# Minibinder substitutions at the interface with PCu(A)C

The target is the copper chaperone PCu(A)C from Gammaproteobacteria.

Target sequence: MKLNTLLLSSLLLSTSALAQSDIMVHQAYARATPPAAVNSAFFGEVMNHSDVERYIVSASSEVAAKVELHDVIKEGDVMKMRQVPEFVIPAQGTLVLKPGSFHIMLLELKKPLQEGENIEVEITFKNGEKQMITAPVKKVMSGMAEHSSH

Starting binder sequence: MMTKLEELKKVLKERGFKFNYIPKYKILFIKAKNLEELAEIAEKFNLGGIEPAGEEDPWFEVFVSHLE

Predicted starting complex, target first:
Amino acid sequence: MKLNTLLLSSLLLSTSALAQSDIMVHQAYARATPPAAVNSAFFGEVMNHSDVERYIVSASSEVAAKVELHDVIKEGDVMKMRQVPEFVIPAQGTLVLKPGSFHIMLLELKKPLQEGENIEVEITFKNGEKQMITAPVKKVMSGMAEHSSH
Amino acid sequence: MMTKLEELKKVLKERGFKFNYIPKYKILFIKAKNLEELAEIAEKFNLGGIEPAGEEDPWFEVFVSHLE
């Protein structure tokens, strides 16, 4: 019995399975939309509790015809948005999906997203593993809209 | 005849907000200088709440596909 061969096989299988199950998504939400709006976005914190870097390579949702991974880049005084092929979730770290930064765009919505509803977003990782995230639809950061009432 | 989006851009310009528009995704980035005034504009144009885009330059990412 070769200890090195057995150890390598065991470690490979164990780390692959464990690392892929250690992704937790916190404070996920989708932006509520007014009537006739055709685009929205999904936000949240993607936490990686494993010792290996993880990669999101695509996402999908029944609510949108197209779902894209986006980044926002500031060039001087101009904000630009681009589709990216993947998001990186650092080992023992967090990927923050927020407005004006990395986020998941929900394009060509099949219907408006109403506050109080939930949507489901399926995340696909580079290794092919998938994870379903249930996210509430929120109107909020709407605190500024409420403040305008004052 | 101006679209609602063109009206919004005109109001932003008149009120001294910096902004830029991304036509492909129908996203308007607005740099806030006065949050109360921006919130009033957001209510007037039904922008569905305004979320900050970043901390140091308080840009807001605003979805405007309904204003075409």
């Amino acid at each position: 019995m070769k200890l090195n061969t057995l150890l390598l096989s065991s470690l490979l299988l164990s780390t692959s399975a464990l690392a892929q199950s250690d992704i937790m998504v916190h404070q996920a939400y989708a932006r509520a939309t007014p009537p006739a709006a055709v685009n929205s976005a999904f936000f949240g914190e993607v936490m990686n509790h494993s010792d290996v870097e993880r990669y999101i390579v695509s996402a999908s949702s029944e609510v949108a015809a197209k779902v894209e991974l986006h980044d926002v880049i500031k060039e001087g005084d101009v904000m630009k948005m681009r589709q990216v092929p993947e998001f990186v979730i650092p080992a023992q770290g967090t990927l923050v999906l927020k407005p004006g930064s990395f986020h998941i765009m929900l394009l060509e919505l099949k219907k408006p997203l109403q506050e109080g509803e939930n949507i489901e977003v399926e995340i696909t990782f580079k290794n092919g593993e998938k994870q379903m995230i249930t996210a509430p639809v929120k109107k909020v950061m709407s605190g500024m809209a409420e403040h305008s009432s004052h | 005849m101006m679209t609602k989006l063109e009206e919004l851009k005109k109001v932003l310009k008149e009120r001294g907000f910096k902004f830029n528009y991304i036509p492909k995704y129908k996203i308007l980035f607005i740099k806030a200088k006065n949050l109360e005034e921006l919130a009033e504009i957001a209510e007037k144009f039904n922008l569905g709440g305004i979320e900050p885009a970043g901390e140091e330059d308080p840009w807001f990412e605003v979805f405007v596909s309904h204003l075409e």

All structures here are predicted, and every outcome rests on a score computed from the modelled interface, not on a measurement.

## The binder's sheet and second helix

Variant 1, K18E+N20H+I50A in short form, or K18→E + N20→H + I50→A, is inferior by the score to the starting design, which is the initial reference. Binder K18 forms a salt bridge with target D77, whereas glutamate puts a like charge beside it. Binder H20 still lies against target V78, but its hydrogen bond moves from the backbone of target M79 to that of D77. Position 50 makes only marginal contact either way, so repulsion and the displaced bond are the likelier costs.

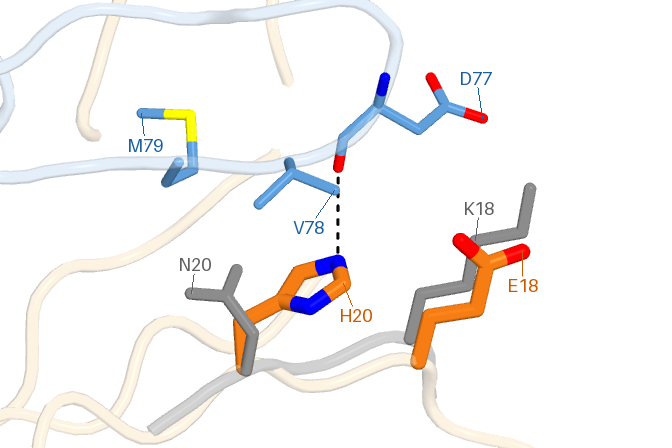
N20→H and K18→E near target D77, V78 and M79, with old side chains in gray, new ones in orange and target residues in blue. These views use one predicted model apiece and draw its polar contacts as dashes; some don't hold up in repeat predictions, and the text doesn't count them.

Variant 2 carries K18→L + E51→M + E61→D and also scores as inferior. Leucine cannot keep the salt bridge to target D77. Binder M51 exchanges a hydrogen bond to target Y29 for wider packing on R31, F43 and V140. The shorter binder D61 pairs with target R31 but no longer bonds to H103 or the G100 backbone. The added contacts apparently do not repay the polar ones lost.

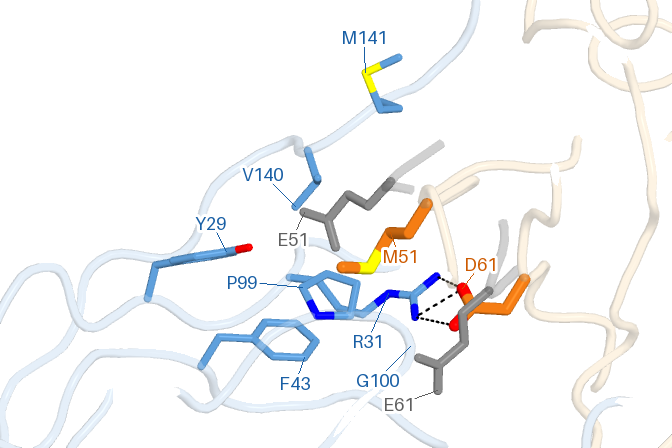
E51→M and E61→D beside target Y29, R31, F43, P99 and G100.

With E36→T + A39→H + N46→Y, variant 3 is inferior to the reference. Binder H39 reaches beyond target M144 to G143 and the S142 backbone, while positions 36 and 46 remain peripheral. Elsewhere, binder E61 trades its hydrogen bonds to target G100 and H103 for a salt bridge with R31. The bulkier helix residue may shift the neighbouring sheet, but the contacts give no clear cause.

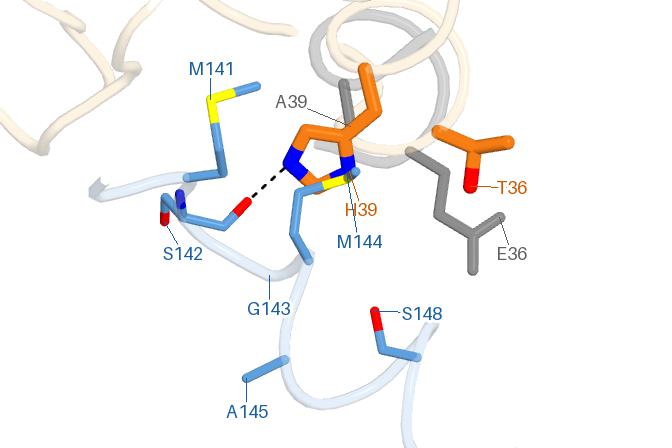
A39→H and E36→T, shown with the target segment from M141 to A145.

## Around target H70, M81 and M105

Variant 4, Y25→R + L35→M + E51→D, is inferior by the score. Binder R25 preserves the tyrosine's packing on target H70, M81, M105 and L107 and forms a salt bridge with E68. Binder D51 pairs with target R31 but gives up the hydrogen bond to Y29, and position 35 changes little. New charge pairs do not guarantee improvement, perhaps because burying charges means stripping them of water.

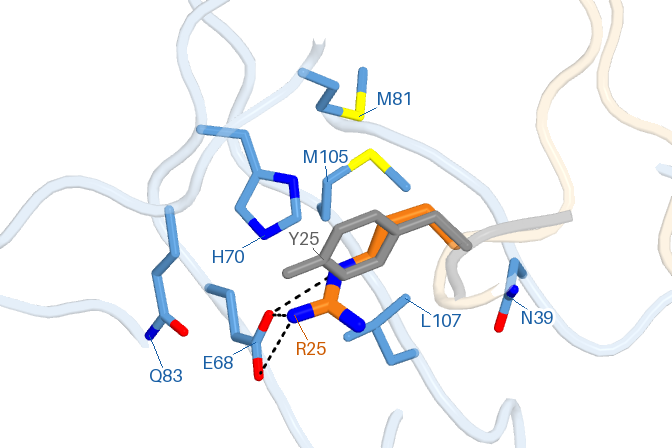
Y25→R among target E68, H70, M81, M105 and L107.

Y25→N + I27→L + P52→Y gives variant 5 an inferior score as well. The small binder N25 retains the backbone hydrogen bond to target N39 but no longer reaches E68, H70 or L107. Binder L27 loses target M105, and binder Y52 only grazes the surface. Thinner coverage of this largely hydrophobic patch is a plausible cause.

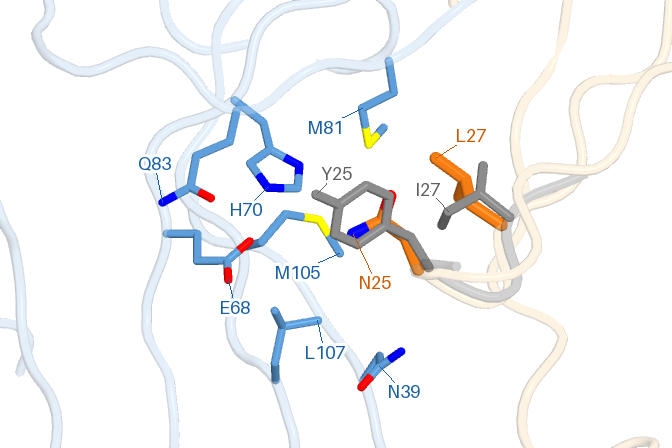
Y25→N and I27→L facing target N39, H70, M81 and M105.

Variant 6 combines F29→W + I50→L + F63→N and is inferior to the reference. Binder F63 spreads over target R31, N39, S40, A41 and M105, whereas asparagine offers just a hydrogen bond to the N39 backbone. Binder W29 keeps target V72 and M79 but exchanges M81 for G100, and binder L50 stays marginal. The lost packing seems to go uncompensated in this combination.

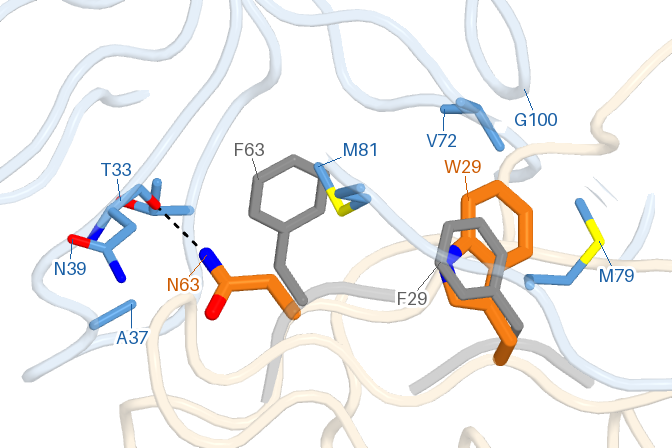
F63→N and F29→W with target N39, V72, M79, M81 and G100.

Variant 7, Y25→W + I50→V + G54→D, is superior by the score and becomes the reference. Binder W25 maintains the tyrosine's hydrogen bonds and packing, and its larger ring extends to target R82. Binder V50 forms a backbone-to-backbone hydrogen bond with target G143, while binder D54 has no stable partner. Binder I22 also settles onto target K80 and M81. Broader packing or the backbone pairing could explain the gain, but neither is tested alone.

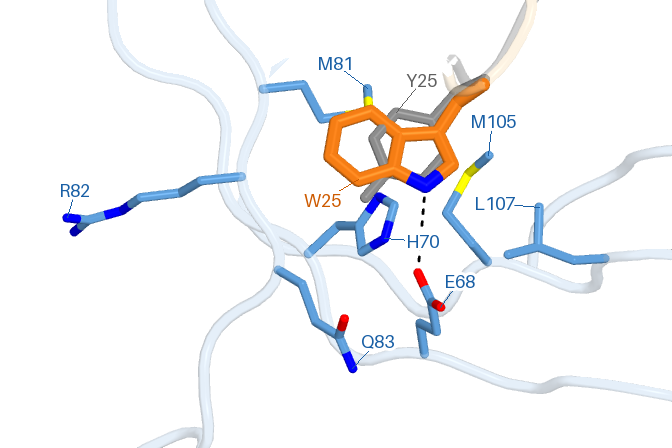
Y25→W against target E68, H70, M81, R82 and L107.

## The target's R31 to N39 segment and its flanks

Variant 8 introduces N20→F + L35→Y + H66→I and is far inferior by the score. In the reference, binder N20 bonds to the target M79 backbone, binder L35 rests on target M144, and binder H66 covers target P34 and A37. Phenylalanine cannot supply that side-chain hydrogen bond. The variant cannot be placed reliably on the target, however, so its new contacts are unknown.

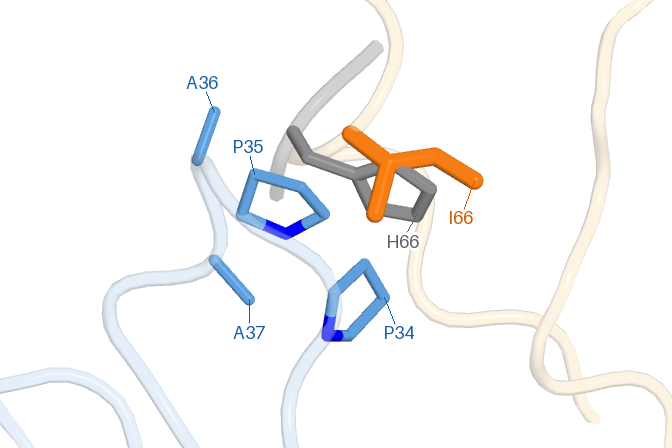
H66→I beside the target loop from P34 to A37.

G48→I + W59→I + F63→D makes variant 9 superior, and all three substitutions pass into the reference. Binder I48 covers target A32, T33, P34 and K139, where glycine has no side chain to offer. Binder I59 keeps target M79 but leaves D77, and binder D63 surrenders most of the phenylalanine's packing. Salt bridges appear from binder E51 and E61 to target R31, and from binder D54 to target K74, while the one from binder K18 to target D77 disappears. Removing bulky rings may let the sheet settle closer to these basic residues.

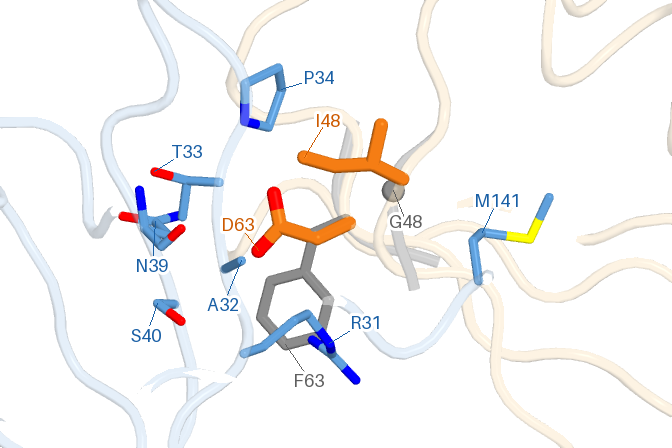
F63→D and G48→I near target R31, A32, T33, P34 and N39.

Variant 10, W25→Y + I27→W + A42→W, scores as far inferior. Binder Y25 retains the hydrogen bonds of that site but loses target R82. Binder W27 adds contact with target R31, and position 42 moves from target M144 to M141. Meanwhile, binder I22 leaves target K80 and M81, and binder D54 loses its salt bridge to target K74. Since tyrosine fits position 25 in the starting design, the new tryptophans are the stronger suspects.

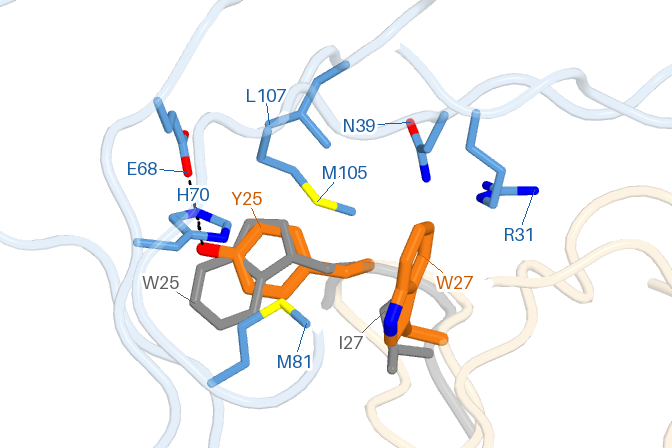
W25→Y and I27→W with target R31, H70, M81 and M105.

For variant 11, L35→I + I59→W + D63→N, the score is again far inferior. Binder I35 adds target S142, binder W59 regains target D77, and binder N63 bonds to the target N39 backbone. These apparent gains do not explain the result. Removing a negative charge near target R31 might matter, but that change is not isolated.

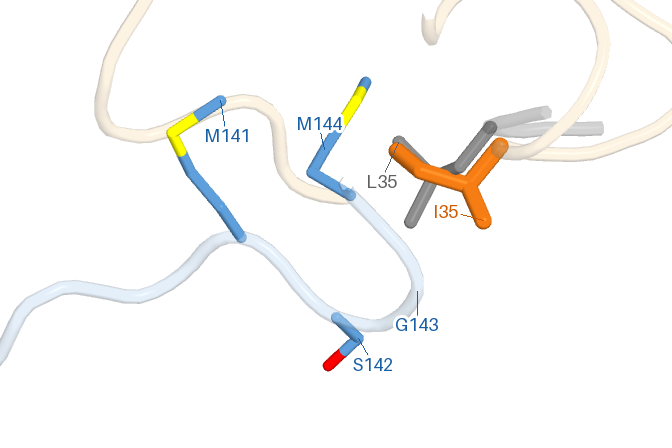
L35→I alongside target M141, S142, G143 and M144.

## The target's K74 to M81 hairpin and C-terminal loop

Variant 12 carries I22→V + P52→I + P58→G and is superior by the score, making it the new reference. Binder I52 lies against target S142 and hydrogen-bonds to it through the backbone. Replacing proline frees a backbone NH, which may help this strand engage the target loop. Consistent with that, binder V50 also pairs with the target S142 backbone, and binder L38 meets target M144. Binder V22 has less contact than the isoleucine, and position 58 has no persistent contact before or after.

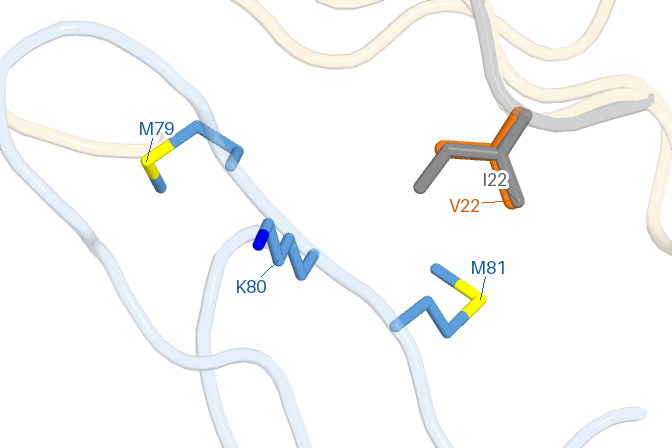
I22→V next to target M79, K80 and M81.

N20→L + L35→Y + S65→L leaves variant 13 far inferior to the reference. The leucines remove the polar groups through which binder N20 bonds to the target M79 backbone and binder S65 to the target V38 and N39 backbones. No dependable binding geometry is predicted. Variant 8 likewise combines loss of binder N20 with L35→Y, so their effects cannot be separated.

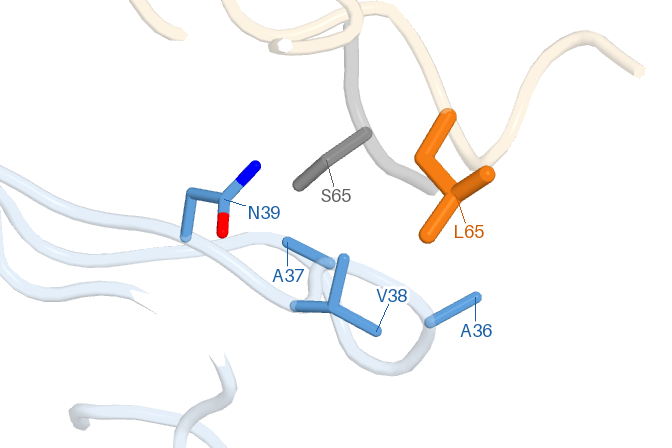
S65→L beside target A36, A37, V38 and N39.

Variant 14, L38→A + A53→F + D57→I, is far inferior by the score. Binder A38 scarcely reaches target M144, and binder I57 abandons the salt bridge to target K74. Binder F53 gains packing on target M79 and G100, but the salt bridge from binder K31 to target D77 disappears, as does backbone pairing between binder V50 and target V140. The ring's local gain appears too small to offset losses at both the hairpin and the loop.

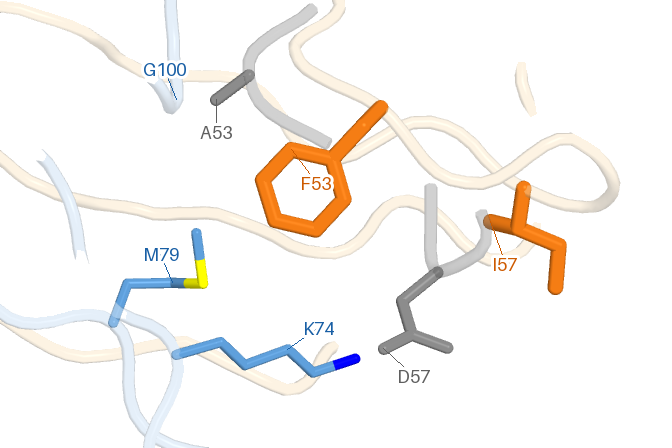
A53→F and D57→I near target K74, M79 and G100, with the old binder superposed on the new pose.

With N20→Y + N46→Q + E51→L, variant 15 scores as far inferior. In the reference, binder E51 hydrogen-bonds to target Y29 and pairs with R31, neither of which leucine can do. The binder N20 amide is also removed, while position 46 is peripheral to begin with. Loss of these polar anchors is a reasonable explanation, although the modelled complex is too uncertain to show new contacts.

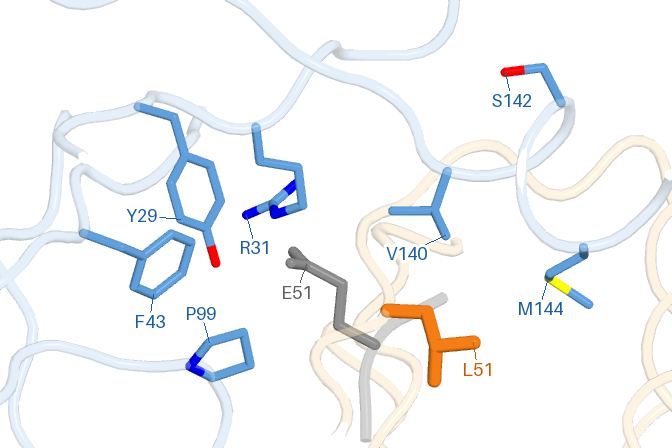
E51→L among target Y29, R31, P99 and V140.

## Across the target's sheet

Variant 16, W25→Y + L35→I + I48→G, is about level with the reference, which is retained. Binder Y25 keeps the hydrogen bonds to target N39, E68 and H70 but loses R82. Binder G48 gives up close packing around target P34, while binder I35 gains it on target S142, G143 and M144. Gains and losses may cancel, and neither W25 nor I48 appears indispensable to the binder in this setting.

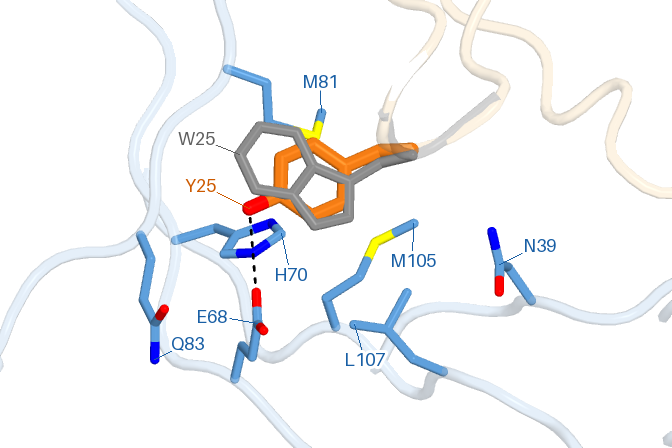
W25→Y facing target N39, E68, H70, M81 and L107.

Variant 17 introduces K26→Q + F29→R + E61→W and is far inferior by the score. Binder F29 normally rests on target V72 and M79, a nonpolar surface poorly suited to arginine. Tryptophan cannot reproduce the salt bridge from binder E61 to target R31, and binder K26 has little contact to lose. The prediction yields no trustworthy placement, so these explanations rest on the old contacts alone.

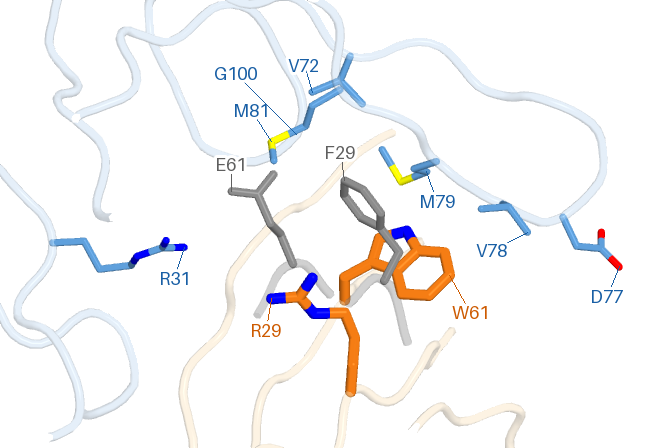
E61→W and F29→R with target R31, V72, M79 and G100.

G49→F + A53→H + E61→Y renders variant 18 far inferior to the reference. Binder Y61 hydrogen-bonds to target H103 but forfeits R31, P99 and G100. Binder F49 gains backbone pairing with target M141, and binder H53 finds no lasting partner. Binder I27, L38 and I48 lose target M105, M144 and A32, respectively, suggesting that the added bulk disturbs the wider fit.

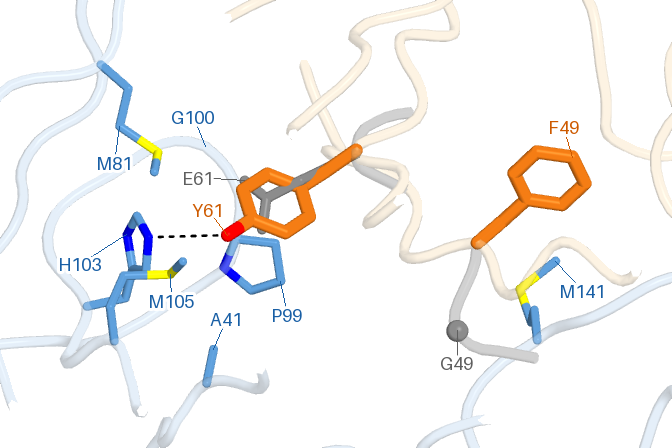
E61→Y and G49→F near target P99, G100, H103 and M141.

## What the target asks of a binder

The best design is variant 12, far superior to the start by the score and with a confidently predicted interface. It accumulates Y25→W + I50→V + G54→D, G48→I + W59→I + F63→D, and I22→V + P52→I + P58→G.

Final binder sequence: MMTKLEELKKVLKERGFKFNYVPKWKILFIKAKNLEELAEIAEKFNLIGVEIADEEDGIFEVDVSHLE

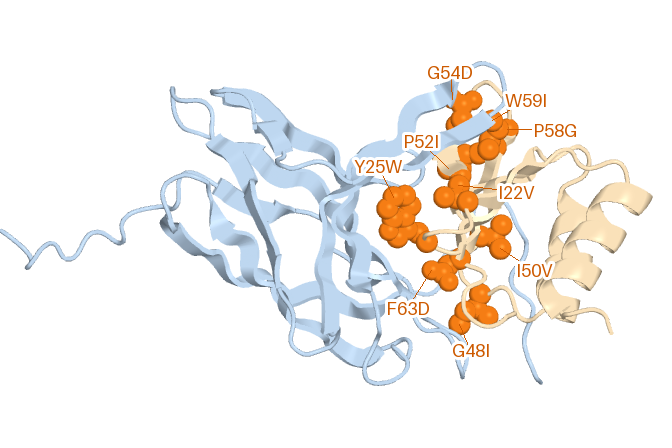
The final complex, with the target in pale blue, the binder in pale orange and side chains that differ from the start as orange spheres.

Because substitutions come in groups, preferences at single positions are inferences. The predictions favor a hydrogen-bonding aromatic, tryptophan or tyrosine, at binder position 25, against target E68, H70, M81 and L107. They also favor hydrophobic binder residues on the nonpolar patches: I27, F29 and I59 over target V72, M79, M81 and M105, and L38 and A39 against target M144. Binder I48 adds packing around target P34 but seems optional.

The favored polar anchors are binder N20 and S65 for exposed target backbone, and glutamates at binder positions 51 and 61 around target R31, with D63 nearby. Binder D54 and D57 complement target K74, and binder K31 complements target D77. Binder V50 and I52 supply backbone hydrogen bonds to the target's C-terminal loop.

The predictions disfavor exchanging these anchors for hydrophobic or aromatic groups, shortening the glutamates, placing an acid at binder position 18 or a charge at 29, and adding large rings at 27, 35, 42, 49 or 53. On this surface, extra local contact tends to improve predicted binding only when the wider network of packing and polar partners is preserved or replaced.